Reshaping a nanobody against a DUF4926 protein

A methionine, with its long, flexible, sulfur-bearing side chain, sits between an alanine and a proline in a loop of the DUF4926 domain-containing protein from Cytophagales. This small protein was the target for a nanobody whose residues were swapped one or two at a time, with each candidate made from the current lead and compared with it. Every structure and outcome described here was computed, and none rests on a binding measurement.

Target sequence: MDELKLYNVVALTRAISEHNLRRGDIGVLIDIGPNSHYMLEFADRNGVTYAMPIVSIEGLIKVYLHADMVE

Starting nanobody: EVQLVESGGGVVQPGGSLRLSCAASGFTFSDYFLYWYRQAAGIERELIASIDPKGVPSYVDSVKGRFTISRDNSENTMYLQMNSLRAEDTGLYYCAAKDKRNPGRRTPGGALYWGQGTLVTVSS

Predicted starting complex, target first:
């Protein structure tokens, strides 16, 4: 698996029902915690954060956007 | 203007319990995501728990089941109940806060407000 870095775009591999998040929901990695745990940010279309859970590496995958493939 | 003040640290034996508090001022507490971090000597500060504006918690695996984060919006205070403490839990515990309207991807590292820390020592 490619190394996760700050501001990578990620998708959930499984739901997090206590945060009303579904498998496949897309967020941004905004902090790197210990033991392969990451703080993710999910924001609405108005830029307001509606969830910011701590997720282990097994619960996410890196999403490759067109911008990530340039440079 | 924004202030976070931790309290409740101390010395405790393994298996013991402590309750940390984080008193906040200078902002609309209910609009903020809140966090506990800890720092052991010689190690970078590490995230251990978070709680969102609605009170939904998240934890790293090393503290899950032993620590409980909570918030009281009427008292502008966040708490960390620490049970079954171990020697590896020793460190300086910091609270941190982030406004839900200020996405971290636009102000990385600068989006969080920090307290000064409260020391927890777990020793036999």
């Amino acid at each position: 698996m490619d190394e996760l870095k700050l501001y990578n775009v990620v998708a959930l591999t499984r739901a997090i029902s206590e945060h009303n998040l579904r498998r496949g929901d897309i967020g941004v990695l905004i902090d790197i915690g210990p033991n392969s745990h990451y703080m993710l940010e999910f924001a609405d279309r108005n830029g307001v954060t509606y969830a910011m859970p701590i997720v282990s590496i097994e619960g996410l995958i890196k999403v490759y956007l067109h911008a990530d493939m340039v440079e | 203007e924004v202030q976070l003040v931790e309290s409740g640290g101390g010395v405790v034996q393994p298996g013991g319990s402590l309750r940390l508090s984080c008193a906040a001022s200078g902002f609309t507490f209910s609009d903020y995501f809140l966090y506990w971090y800890r720092q052991a000597a010689g190690i970078e500060r590490e995230l251990i728990a978070s709680i969102d504006p609605k009170g939904v918690p998240s934890y790293v695996d090393s503290v899950k089941g032993r620590f409980t984060i909570s918030r009281d919006n009427s008292e502008n205070t966040m708490y960390l109940q620490m049970n079954s403490l171990r020697a590896e839990d020793t460190g300086l515990y910091y609270c941190a806060a982030k406004d839900k309207r200020n996405p971290g991807r636009r102000t990385p590292g600068g989006a969080l407000y920090w307290g000064q820390g409260t020391l927890v020592t777990v020793s036999s």

Residues are numbered sequentially along each chain, not by an antibody scheme. The starting nanobody, the first lead, could not be placed reliably on the target.

The first candidate combined S58T in CDR2 with K100P in CDR3, and its predicted affinity was about unchanged. Threonine kept a hydroxyl while adding a methyl group, and proline removed a positive charge and constrained the backbone. The binding geometry stayed uncertain, and neither swap was kept.

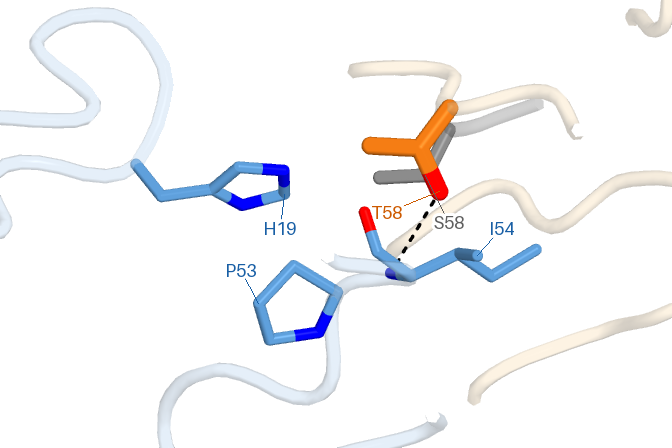
S58T is shown with the old side chain in gray, the new one in orange, and target residues His19, Pro53 and Ile54 in blue. Throughout, dashed lines are the polar contacts of just the one model drawn; a bond that most other predictions lack is treated as absent in the text.

Pairing S58H with the CDR3 swap R105K was expected to hurt. A small hydroxyl gave way to an imidazole ring, while position 105 stayed positive but lost its flat guanidinium group. With no dependable model of either complex, the decline could not be traced to a contact.

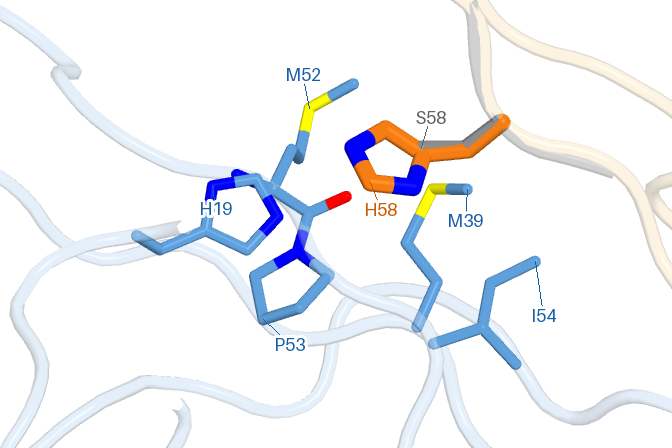
S58H is shown near target His19, Met39, Met52, Pro53 and Ile54, with the old binder laid onto the new pose.

A candidate carrying F33I in CDR1 and P57Y in CDR2 ranked lower. It exchanged an aromatic ring for a branched side chain in one loop and a rigid proline for a large phenol in the other. Its placement was too uncertain to explain the loss.

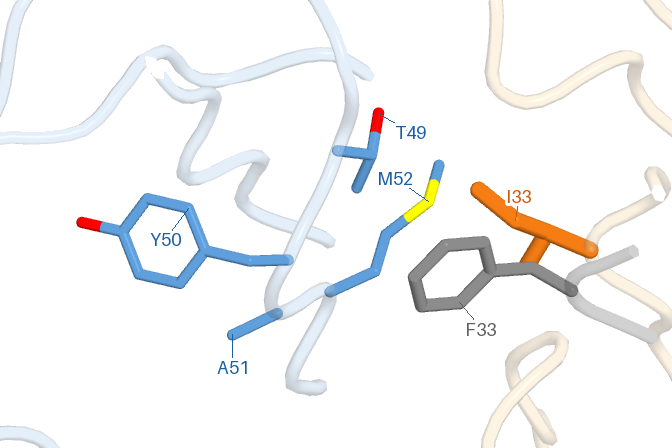
F33I is shown beside target Thr49, Tyr50, Ala51 and Met52.

When F33I was combined with G104K in CDR3, predicted binding was weaker. Replacing glycine with lysine added charge and restricted the backbone, and again no clear pose emerged. The shared F33I was a plausible cause of both declines, although it was never tested alone.

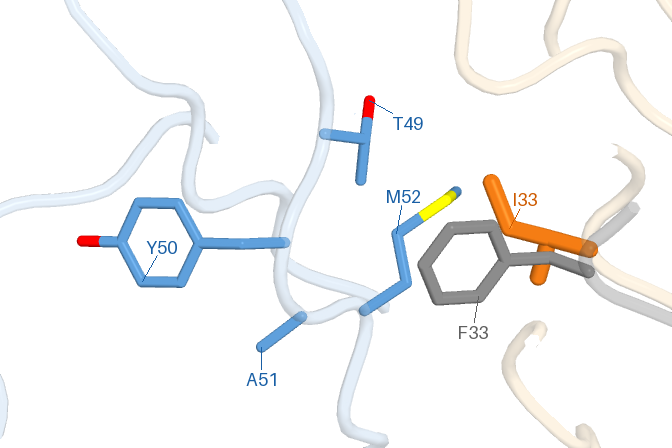
Target Thr49, Tyr50, Ala51 and Met52 are drawn around F33I.

F33Y together with S58R lowered the predicted affinity. Position 33 kept its ring and gained a hydroxyl, while position 58 became long and positively charged. There were no trustworthy contacts to interpret, and the starting sequence remained the current lead.

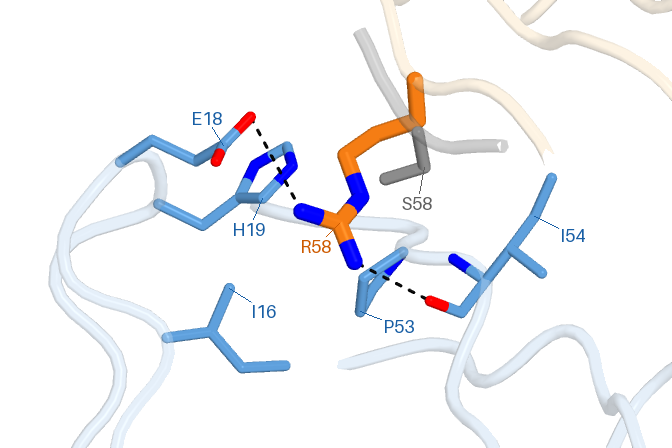
S58R is shown with target Ile16, Glu18, His19, Pro53 and Ile54.

The single swap P57S left the ranking about where it was. The new CDR2 serine only grazed target His19, so it apparently offered little new surface to the interface. It was not carried forward.

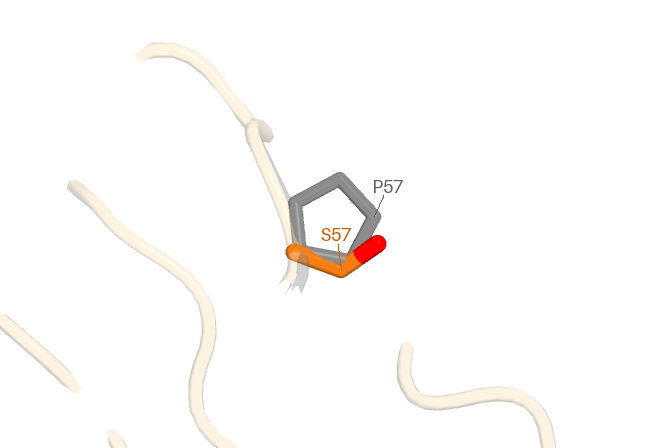
P57S is shown with no target residue close enough to be drawn.

R101H and P108Y, both in CDR3, made no appreciable difference to predicted binding. His101 rested against target Val48, whereas Tyr108 found no lasting partner on the target. A describable contact did not amount to a better design, and the lead was unchanged.

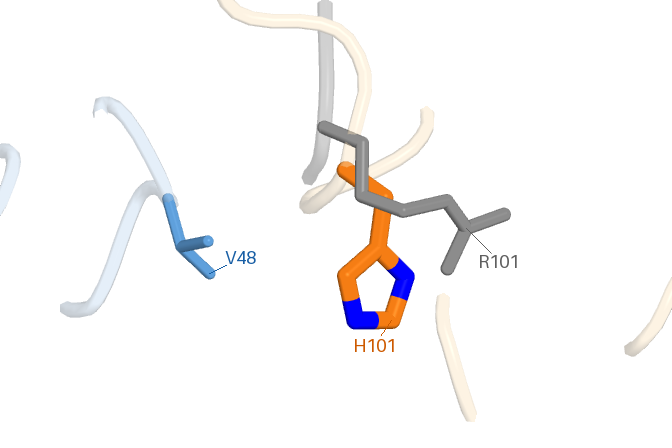
R101H is shown next to target Val48.

With Y35M in CDR1, the nanobody was predicted to bind far more tightly. Where the tyrosine version had no settled position, Met35 nestled against target Met39 and Met52, the latter being the loop methionine. A flexible, nonpolar side chain probably fitted between them better than a rigid ring with a polar tip. This candidate became the current lead, and its defined pose made later swaps easier to interpret.

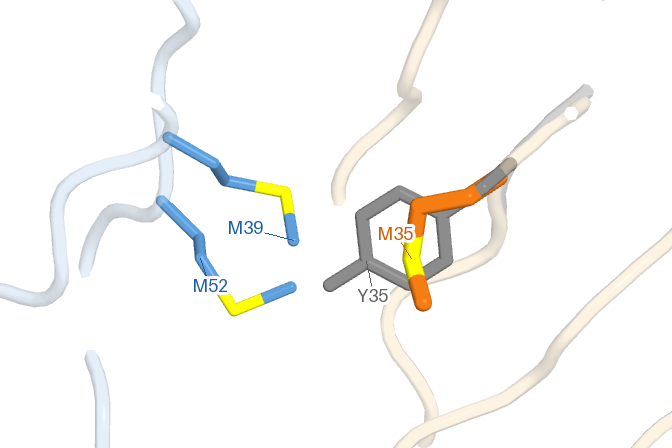
Y35M is shown with target Met39 and Met52.

S58F, made on that lead, ranked far lower. Ser58 had lain against target Pro53 and Ile54 and formed a hydrogen bond to the Ile54 backbone. Phenylalanine kept the packing and also reached target His19, but could not make the bond. In the nearby framework, Val60 lost its contact with target Pro34, and Asp61 lost its backbone hydrogen bond to target His37. The ring seems to have both removed a polar anchor and displaced its neighbours.

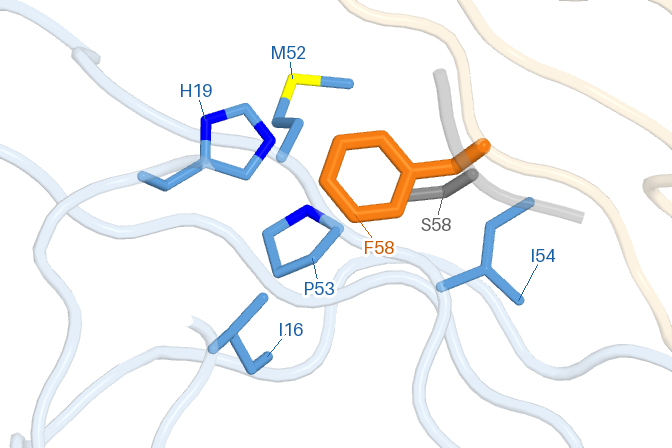
S58F is shown among target Ile16, His19, Met52, Pro53 and Ile54.

Predicted affinity fell with R101S and P108F. Position 101 made only glancing contact before and after, while Phe108 kept the proline's contact with target Tyr7 and added Val28. Elsewhere in CDR3, backbone hydrogen bonds from Lys100 to target Thr49 and from Gly104 to target Glu41 were lost, as was the contact of Pro103 with target Gly47. The extra packing may have come at the expense of the loop's shape.

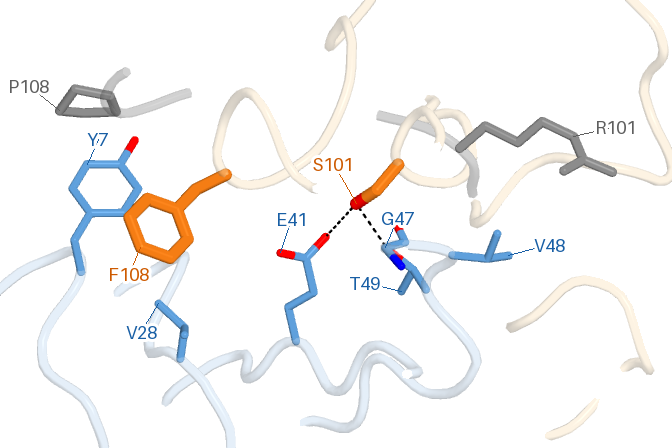
P108F and R101S are shown near target Tyr7, Val28, Glu41, Gly47, Val48 and Thr49, with the old binder laid onto the new pose.

The combination of K100Y and P108M was expected to hurt badly. Tyr100 still lay against target Val48 and kept the backbone-to-backbone bond with Thr49, but the further hydrogen bond between the binder backbone and that threonine disappeared. Met108 did not hold the contact that proline had made with target Tyr7. Either loss could have mattered.

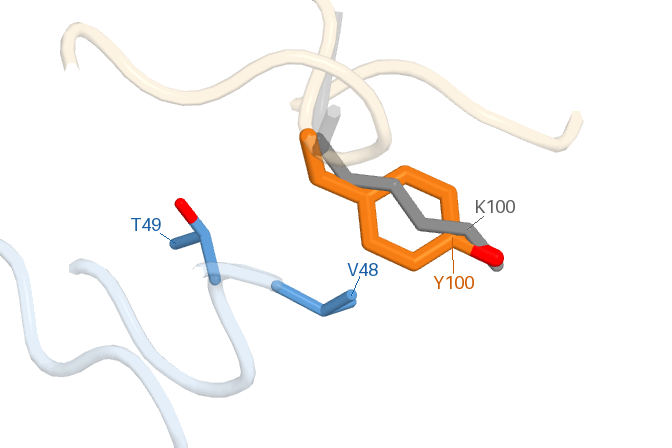
K100Y is shown beside target Val48 and Thr49.

M35Y with P103R in CDR3 gave much weaker predicted binding. Met35 had engaged both target methionines and Pro103 had touched target Gly47, but the new candidate could no longer be positioned with confidence. This agreed with the earlier evidence for methionine over tyrosine at 35, though the arginine may have contributed.

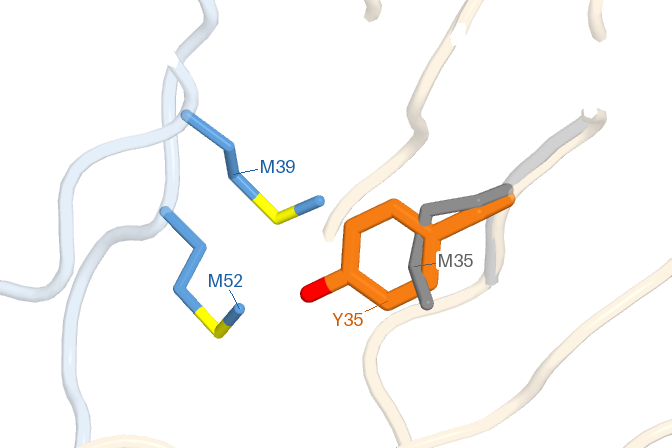
M35Y is shown with target Met39 and Met52.

A candidate with N102R and R105Y in CDR3 ranked higher. Position 102 only brushed target Glu41 in either form. Arg105 had leaned on target Val28, whereas Tyr105 covered both Val28 and Tyr7 and made a backbone hydrogen bond to Glu41. Binder Lys98 gained a hydrogen bond to target Thr49 and Arg106 settled against target Tyr7, while Pro103 and Pro108 gave up their packing on the target. An aromatic ring plausibly suited this largely nonpolar patch, but the swaps were not tested separately. Both joined Met35 in the current lead.

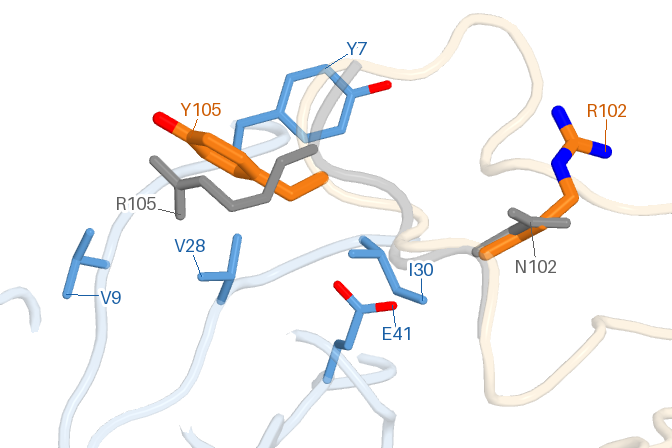
R105Y and N102R are shown with target Tyr7, Val9, Val28, Ile30 and Glu41.

P103L was predicted to bind about as tightly as that lead. The proline had scarcely reached target Glu41, and leucine now pressed against target Gly47. However, the backbone bond from Tyr105 to Glu41 was lost, and target Tyr7 lost its packing with binder Arg106 and its hydrogen bond with the Thr107 backbone. Gains and losses apparently cancelled, and proline stayed.

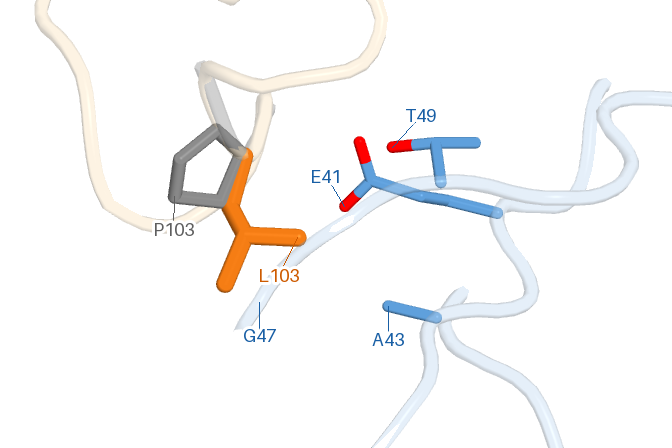
P103L is shown near target Glu41, Ala43, Gly47 and Thr49.

At the same position, P103E lowered predicted affinity. The glutamate made no persistent contact. Binder Arg102 gained a salt bridge with target Glu41 and a backbone bond with Gly47, and Pro108 returned to target Tyr7. Against that, Gly104 lost its backbone bond to Glu41, and Tyr105 came away from target Tyr7 and Val28. A negative charge near Glu41 may have rearranged the loop, at a cost that even a new salt bridge did not repay.

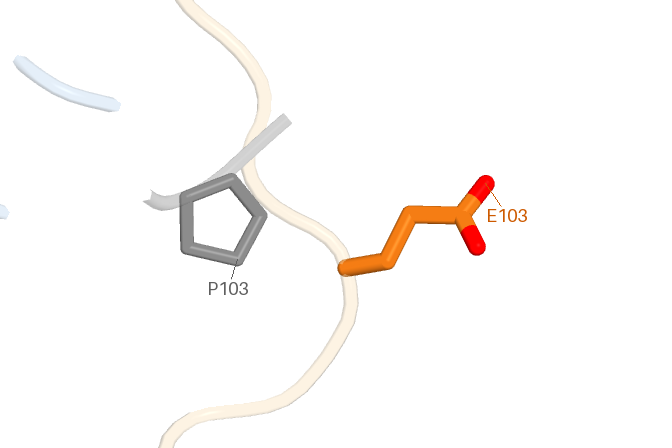
P103E is shown with the old binder laid onto the new pose and no target residue near enough to draw.

F33M and Y105W together ranked far lower. Phe33 had spanned target Thr49, Ala51 and Met52, and methionine missed Ala51. Trp105 merely skimmed target Val28, Glu41, Ala43 and Gly47, without the tyrosine's packing or backbone bond. Binder Lys98 lost its hold on target Thr49 and Met52, and Arg106 left target Tyr7. New contacts from binder Ser50, Pro103 and Pro108 did not compensate. Shape probably mattered more than hydrophobicity alone at one or both swapped sites.

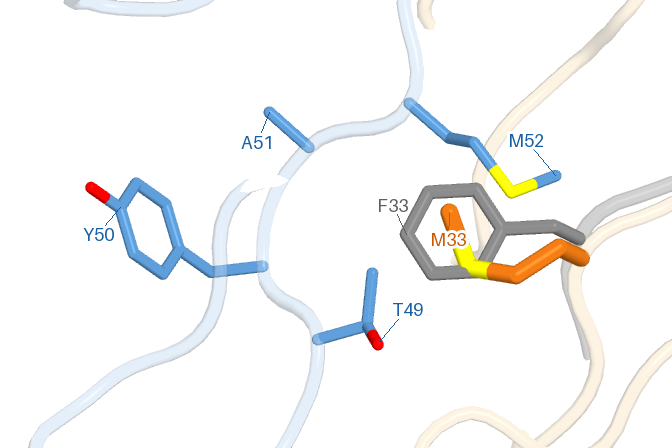
F33M is shown against target Thr49, Tyr50, Ala51 and Met52.

Predicted binding was weaker with D31S in CDR1 and T107S in CDR3. Position 31 had no regular contact with the target either way. Thr107 had made a backbone hydrogen bond to target Tyr7, which Ser107 did not sustain. Although Pro103 regained target Gly47, Lys98 lost its bond to target Thr49, and Tyr105 lost its packing on target Tyr7 and its bond to Glu41. The threonine's branch may have helped position this loop, though an effect of D31S could not be excluded.

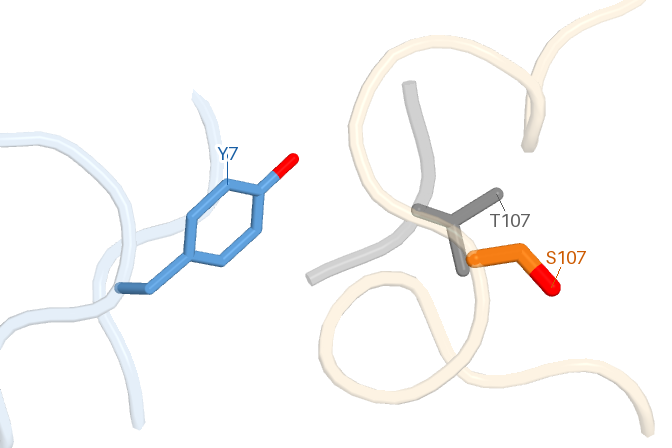
T107S is shown next to target Tyr7.

F33Y paired with G110P in CDR3 was expected to hurt. Tyr33 preserved the phenylalanine's packing and added hydrogen bonds to the backbone of target Thr49 and Ala51. Pro110 lost the glycine's faint contact with target Tyr7, and binder Arg106 and Thr107 also disengaged from that residue. Tyr105 lost its backbone bond to target Glu41, while Pro103 picked up target Gly47. Proline may have distorted CDR3, but F33Y had also appeared in an earlier lower-ranked pair, so its new bonds could not be assumed useful.

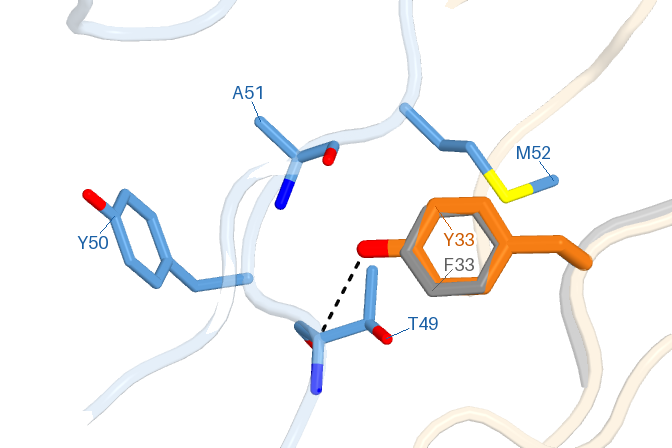
F33Y is shown with target Thr49, Tyr50, Ala51 and Met52.

T107K and G110L raised the predicted affinity. Lys107 had no stable target contact, and the backbone hydrogen bond to target Tyr7 passed from position 107 to Leu110. The leucine also lay against target Ile30, offering nonpolar surface that glycine lacked. Pro103 regained target Gly47 and Tyr105 traded target Tyr7 for Ala43, while Met35 lost contact with target Met39 and Lys98 with target Ile30. The leucine was the more obvious explanation, but its effect was not isolated. Both swaps were kept.

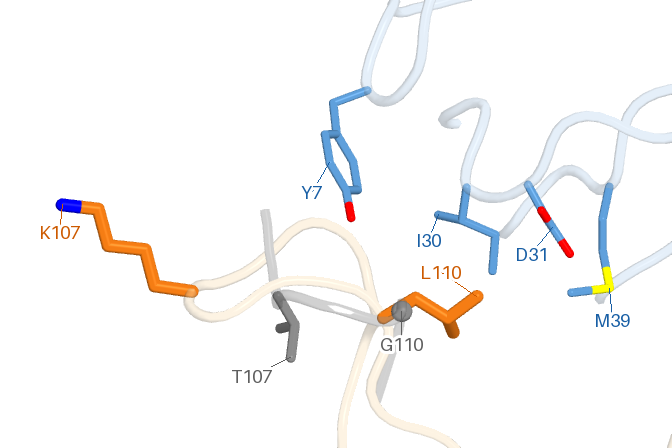
G110L and T107K are shown with target Tyr7, Ile30, Asp31 and Met39.

That candidate was the best overall. Carrying Y35M, N102R, R105Y, T107K and G110L, it ranked far above the starting nanobody and had a confidently predicted interface.

Final nanobody: EVQLVESGGGVVQPGGSLRLSCAASGFTFSDYFLMWYRQAAGIERELIASIDPKGVPSYVDSVKGRFTISRDNSENTMYLQMNSLRAEDTGLYYCAAKDKRRPGYRKPGLALYWGQGTLVTVSS

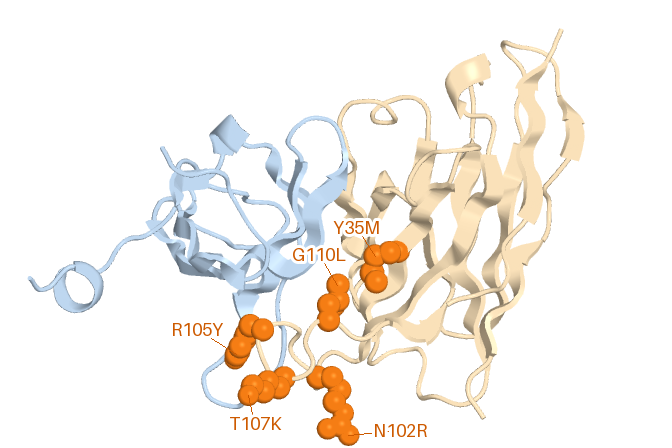
The whole final complex is shown with the target in pale blue, the binder in pale orange, and the side chains that differ from the start as orange spheres.

For this target, the predictions favored well-fitted nonpolar side chains around its Met52. The clearest preference was for flexible methionine over tyrosine at binder position 35. Beside it, Phe33 covered target Thr49, Ala51 and Met52, and every candidate that replaced it ranked lower, although each carried a second swap. In CDR2, the predictions favored a small hydrogen-bonding residue at 58, with serine reaching the backbone of target Ile54. The modelled interface also used the framework, with Tyr37 on target Asp31, Leu47 on target Met39 and Ile54, and Val60 and Asp61 at target His37, though these positions were never varied.

In CDR3, the favored design had Lys98 in a salt bridge with target Glu41, Tyr105 across target Val28, Glu41 and Ala43, and Leu110 on target Ile30, the last two supported only by paired swaps. Much of the loop's modelled grip came from its backbone, which bonded to target Thr49 at Lys100, to Glu41 at Gly104 and Tyr105, and to Tyr7 at Leu110. The predictions argued against tyrosine at 35, a bulky residue at 58 and glutamate at 103, and less directly against tryptophan at 105 and proline at 110. More generally, they seldom favored a new local contact that cost the binder its existing backbone hydrogen bonds without replacing them.